Designing an antibody against a Schleiferia thermophila ABC transporter ATPase

The target is an ABC transporter ATPase from Schleiferia thermophila: MYAPFNEMKDSSRIWIFQSDKTLNDADLDKISEKLYNFCQNWTAHGKPLLASFAIFFDRFIVLAVDESFNQLSGCAIDASVRVLNQLEKECDIILFDRFQVAYRNGNAIVGCNLQTFKRLIKDGEIGLETLVFNNVLHTKKDLESKWIVPVKNSWHFQYIK

The starting Fv has a heavy chain (HC) and a light chain (LC), each numbered sequentially: VH: DVKLQESGGGLVQPGGSLKLSCAASGFKKSHGATSWVRQTPEKRLEWVAYIFVPDSTTYYPDTVKGRFTISRDNAKNTLYLQMNSLKEDTAMYYCARYTGRTFWTASMRVWGAGTTVTVSS VL: DIQMTQSPSSLSASLGGKVTITCKASQDFYFSLAWYQHKPGKGPRLLIHYSDNQKPGIPSRFSGSGSGRDYSFSISNLEPEDIATYYCLQVFSGPTFGGGTKLEIK

All structures here are computed, and the effects on binding drawn from them are predictions that no experiment has tested.

What happens in a first trial combining HC D55T/Y59W with LC D28N?

Prediction: The variant is expected to be a weaker binder than the starting design, which remains the current lead. HC D55 originally hydrogen-bonds to target Y36, HC Y59 grazes target P4 and E7, and LC D28 sits near the like-charged target E144. Losing the hydrogen bond might outweigh any relief from repulsion, but the variant cannot be placed reliably enough to tell.

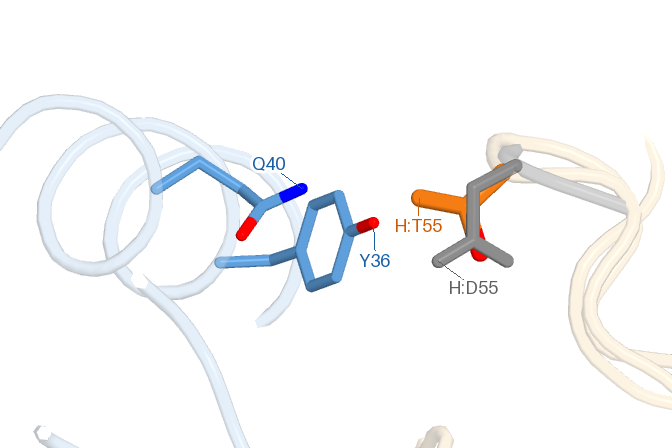
HC D55T is overlaid on the earlier pose near target Y36 and Q40, with the old side chain gray, the new one orange and the target blue. Only one of the repeated predictions is pictured each time, with dashes for its possible hydrogen bonds; some don't hold up in repeat predictions, and the text doesn't count them.

What about LC F31N alone, in CDR-L1?

Prediction: A much weaker binder is expected. LC F31 rests against target F57, W147 and I148. The variant's pose is uncertain, but a small polar amide is probably a poor substitute for a ring on this hydrophobic patch.

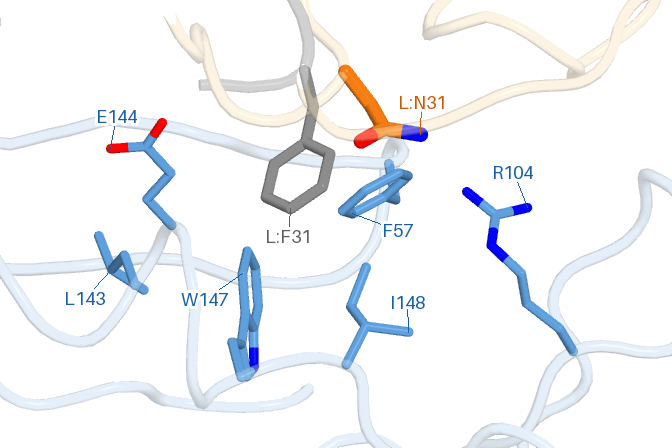
LC F31N is overlaid on the earlier pose near target F57, W147 and I148.

How does HC Y59L/G100E with LC K55I fare?

Prediction: This too is expected to be a much weaker binder. HC Y59 and LC K55 are peripheral, whereas the HC G100 backbone hydrogen-bonds to target D29 and S32. Glutamate could crowd that helix and repel target D29, though with three mutations and no dependable pose, this is conjecture.

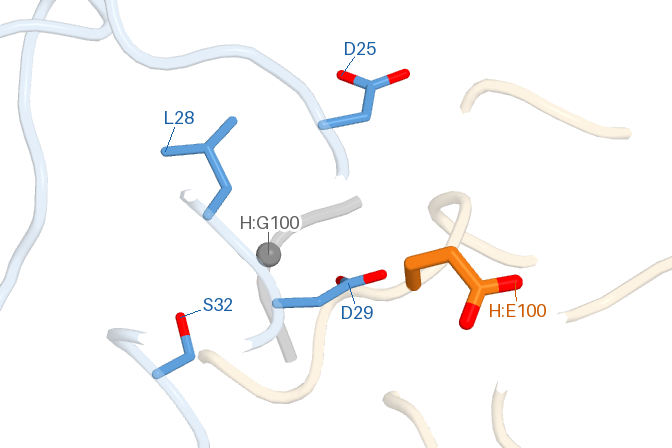
HC G100E is overlaid on the earlier pose near target D29 and S32.

What do two leucines, LC Y30L/N53L, bring?

Prediction: The pair is expected to give a stronger binder and becomes the current lead. LC L30 keeps the tyrosine's contacts with target L143 and E144. In CDR-L2, L53 settles against target F57, which the asparagine only brushed, and LC F31 now also reaches target F56. Better nonpolar packing may explain the gain, though neither mutation is tested alone.

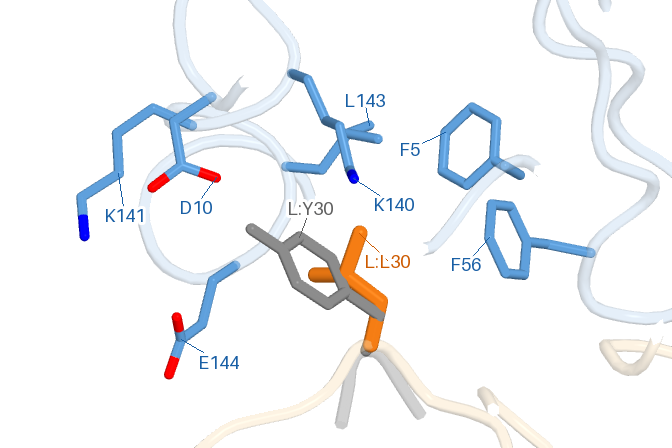
LC Y30L is shown near target F56, L143 and E144.

What follows from adding LC D52F in CDR-L2?

Prediction: This design is expected to be a much stronger binder and takes over as the current lead. The aspartate's salt bridge to target R104 gives way to a ring lying against target F57, R104, N107 and I109. Neighboring LC L53 also gains target A108 and I109. Covering this surface appears to be worth more than pairing the charges.

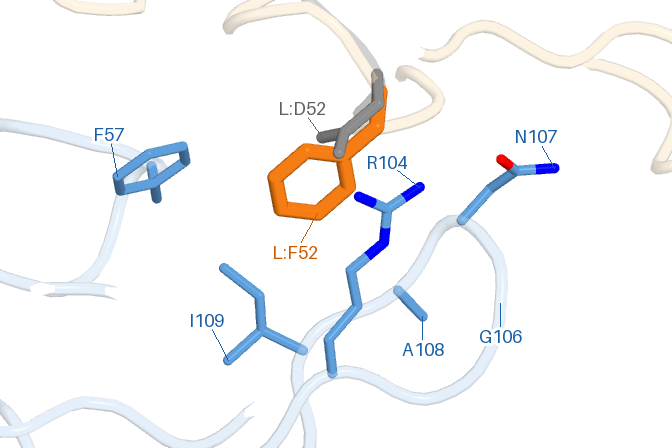
LC D52F is shown near target F57, R104, N107 and I109.

How does the aromatic exchange LC F31W/Y50F compare?

Prediction: An equally strong binder is expected, roughly speaking, so the current lead stays. LC W31 covers much the same patch, trading target F56 for E144. LC F50 loses the tyrosine's hydrogen bond to the target I55 backbone but still lies against target F56 and F57. Retaining the rings may be what matters, although opposing effects could cancel.

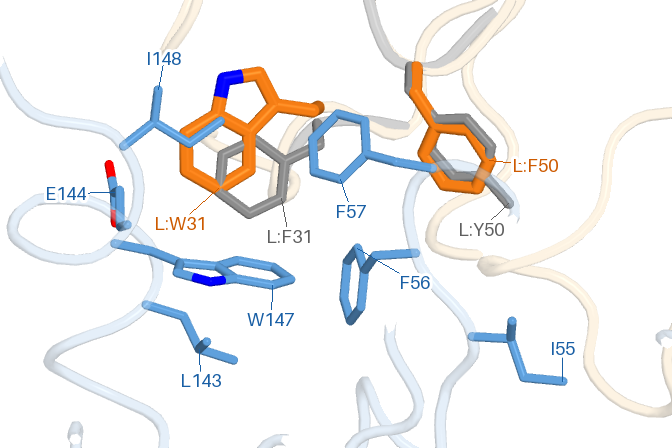
LC F31W/Y50F is shown near target I55, F56, F57 and W147.

What if HC R109G accompanies LC F52T?

Prediction: The result is expected to be a much weaker binder. Glycine removes the CDR-H3 arginine's salt bridges to target D25 and D58. LC T52 hydrogen-bonds to target R104 but no longer reaches target F57 or I109. Either loss could contribute.

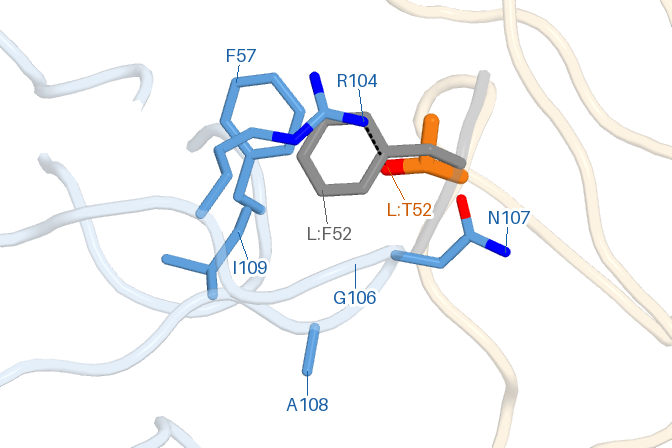
LC F52T is shown near target F57, R104 and I109.

Where does LC F31R/L53I leave the design?

Prediction: It is expected to be a weaker binder. LC R31 keeps only target I148 from the patch the ring covered, while LC I53 holds target A108 and I109 but loses F57. Both mutations withdraw from target F57, and new heavy-chain hydrogen bonds apparently do not compensate.

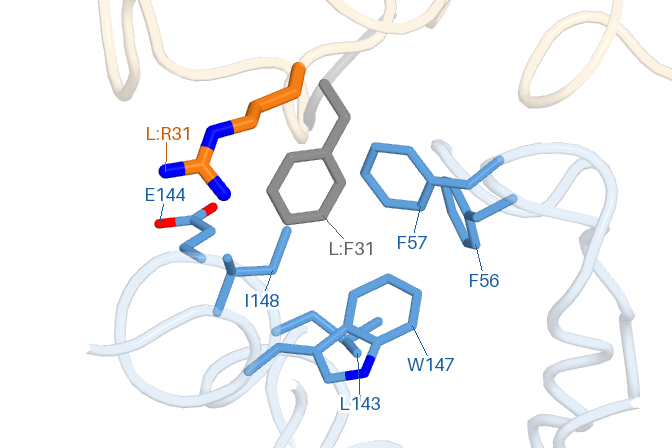
LC F31R is shown near target F57, W147 and I148.

What comes of HC W104S with LC Y50L/F92T?

Prediction: A much weaker binder is expected. HC W104 only skims target N6 in the current lead, and the serine touches target F56 instead. LC L50 keeps target F57 but loses F56 and the hydrogen bond to I55. LC T92 stays against target N6 without the former backbone hydrogen bond. Three aromatic side chains disappear together, so their individual costs are unknown.

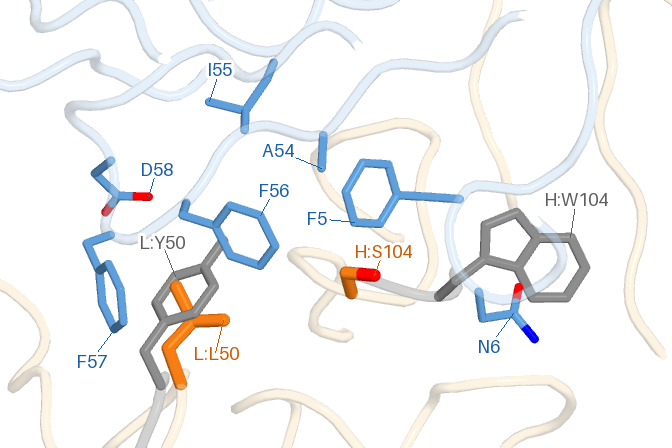
LC Y50L and HC W104S are shown near target N6, I55, F56 and F57.

What do two glutamates, LC F31E/F52E, do?

Prediction: They are expected to make a much weaker binder. Both form salt bridges with target R104, but LC E31 loses target F56, L143, W147 and I148, and LC E52 loses target F57 and I109. Heavy-chain salt bridges to target D29 and D58 also vanish. Charge pairing again seems a poor replacement for aromatic packing here.

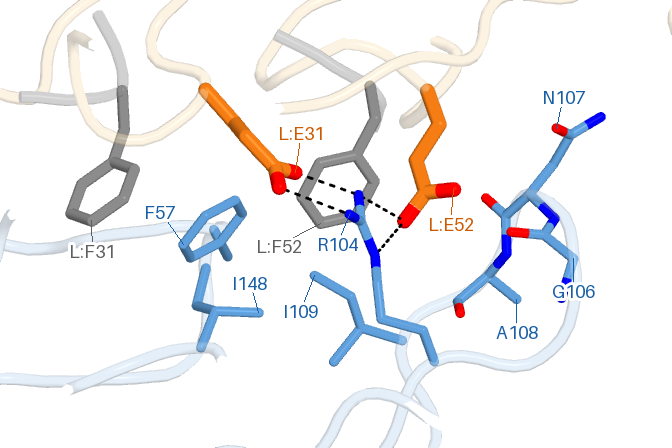
LC F31E/F52E is shown near target F57, R104, I109 and I148.

What is the effect of HC K29F in CDR-H1?

Prediction: The variant is expected to be a comparable binder and is not kept. Neither side chain makes lasting contact with the target, so the added ring has no target surface to cover.

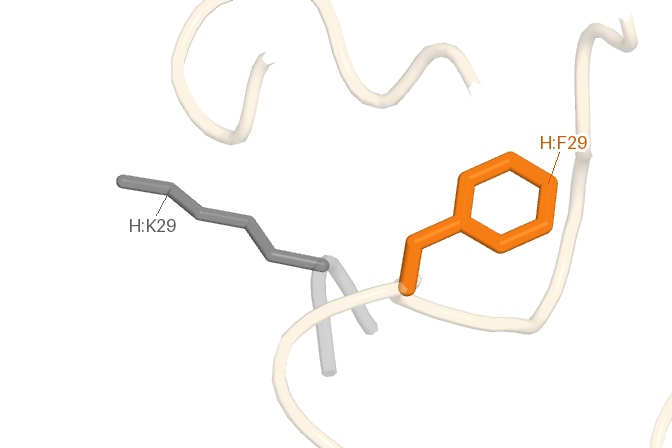
HC K29F is shown with the old binder overlaid on the new pose and no target residue close enough to draw.

How does HC R101T with LC V91Y/F92Y turn out?

Prediction: This combination is expected to be a stronger binder and becomes the current lead. In CDR-H3, R101 only grazed target E33, whereas T101 nestles against target S32 and Y36, with a backbone hydrogen bond to S32. In CDR-L3, Y92 still rests on target N6, trading a backbone hydrogen bond there for a hydrogen bond to target K140. LC position 91 has no stable target contact before or after. The new fits are plausible contributors, but the credit cannot be divided.

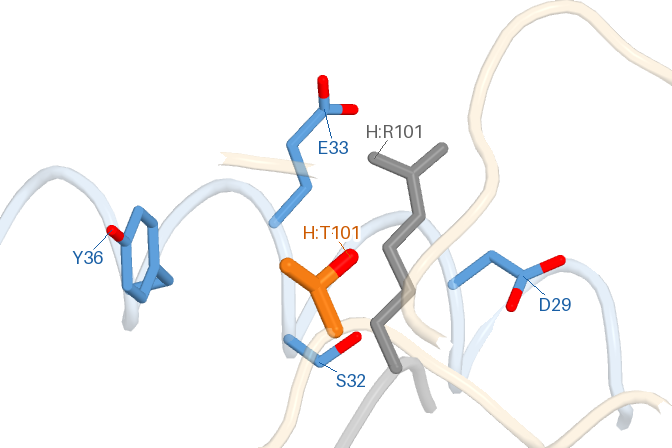
HC R101T is shown near target S32, E33 and Y36.

What changes with LC H49N/Q54H?

Prediction: A binder of similar strength is expected, and the current lead holds. Framework position LC 49 loses a marginal contact with target D58. LC H54 preserves the backbone pairing with target N107 and adds another hydrogen bond to it, while HC R97 loses its salt bridge to target D29. These changes may offset one another.

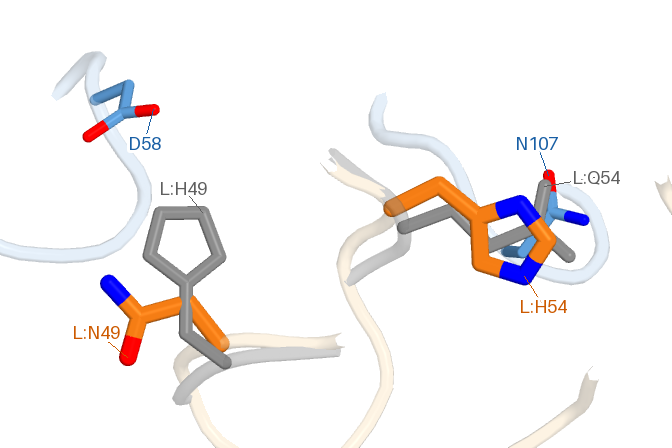
LC H49N/Q54H is shown near target D58 and N107.

What about HC T99I/F103H with LC S93E?

Prediction: This is expected to be about as strong a binder as the current lead and is not adopted. HC I99 extends from target L28 to D25 and D29, but HC T101 loses target S32. HC H103 stays against target Y2 and P4 without the backbone hydrogen bond to Y2. LC E93, like the serine, hardly meets target N6. Contacts shift without an evident net benefit.

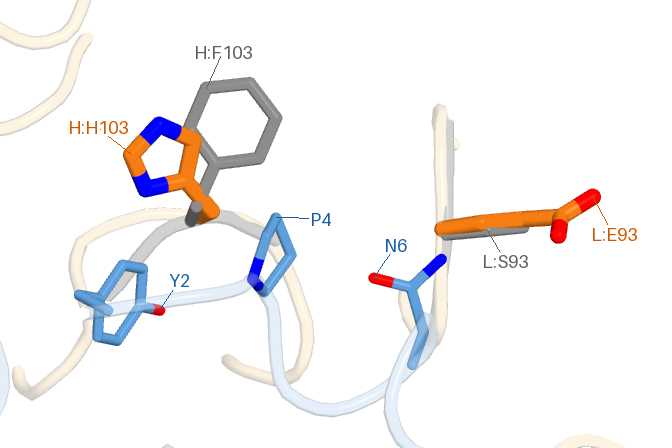
HC F103H and LC S93E are shown near target Y2, P4 and N6.

The best design overall carries HC R101T and LC Y30L/D52F/N53L/V91Y/F92Y. It has a confidently modeled interface and is expected to be a much stronger binder than the start.

Its sequence is: VH: DVKLQESGGGLVQPGGSLKLSCAASGFKKSHGATSWVRQTPEKRLEWVAYIFVPDSTTYYPDTVKGRFTISRDNAKNTLYLQMNSLKEDTAMYYCARYTGTTFWTASMRVWGAGTTVTVSS VL: DIQMTQSPSSLSASLGGKVTITCKASQDFLFSLAWYQHKPGKGPRLLIHYSFLQKPGIPSRFSGSGSGRDYSFSISNLEPEDIATYYCLQYYSGPTFGGGTKLEIK

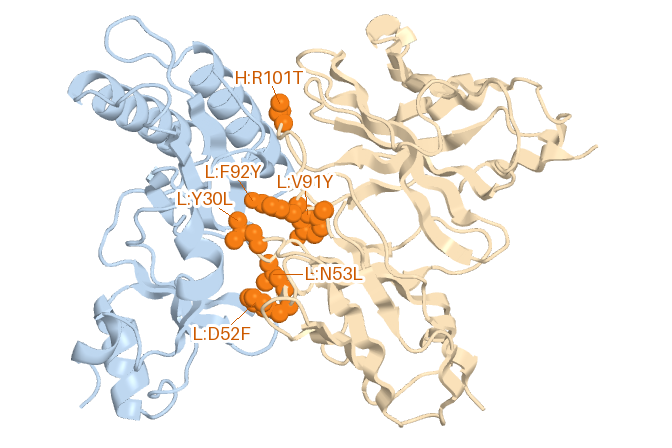
The final complex shows the target in pale blue, the binder in pale orange and the mutated side chains as orange spheres.

What, then, does this target want? The predictions favor nonpolar coverage around target F57. The clearest evidence is for phenylalanine at LC 52, reaching toward target I109, and an aromatic ring at LC 31, facing target W147 and I148. From combined mutations, they also favor leucines at LC 30 and 53 and a ring at LC 50, against target F56 and F57.

More tentatively, they favor tyrosine at LC 92 near target K140 and, along the target helix, glycine at HC 100, threonine at HC 101 and arginine at HC 109 to pair with target D25. They argue against small polar or charged side chains at LC 31 and 52, even when these offer a hydrogen bond or salt bridge to target R104.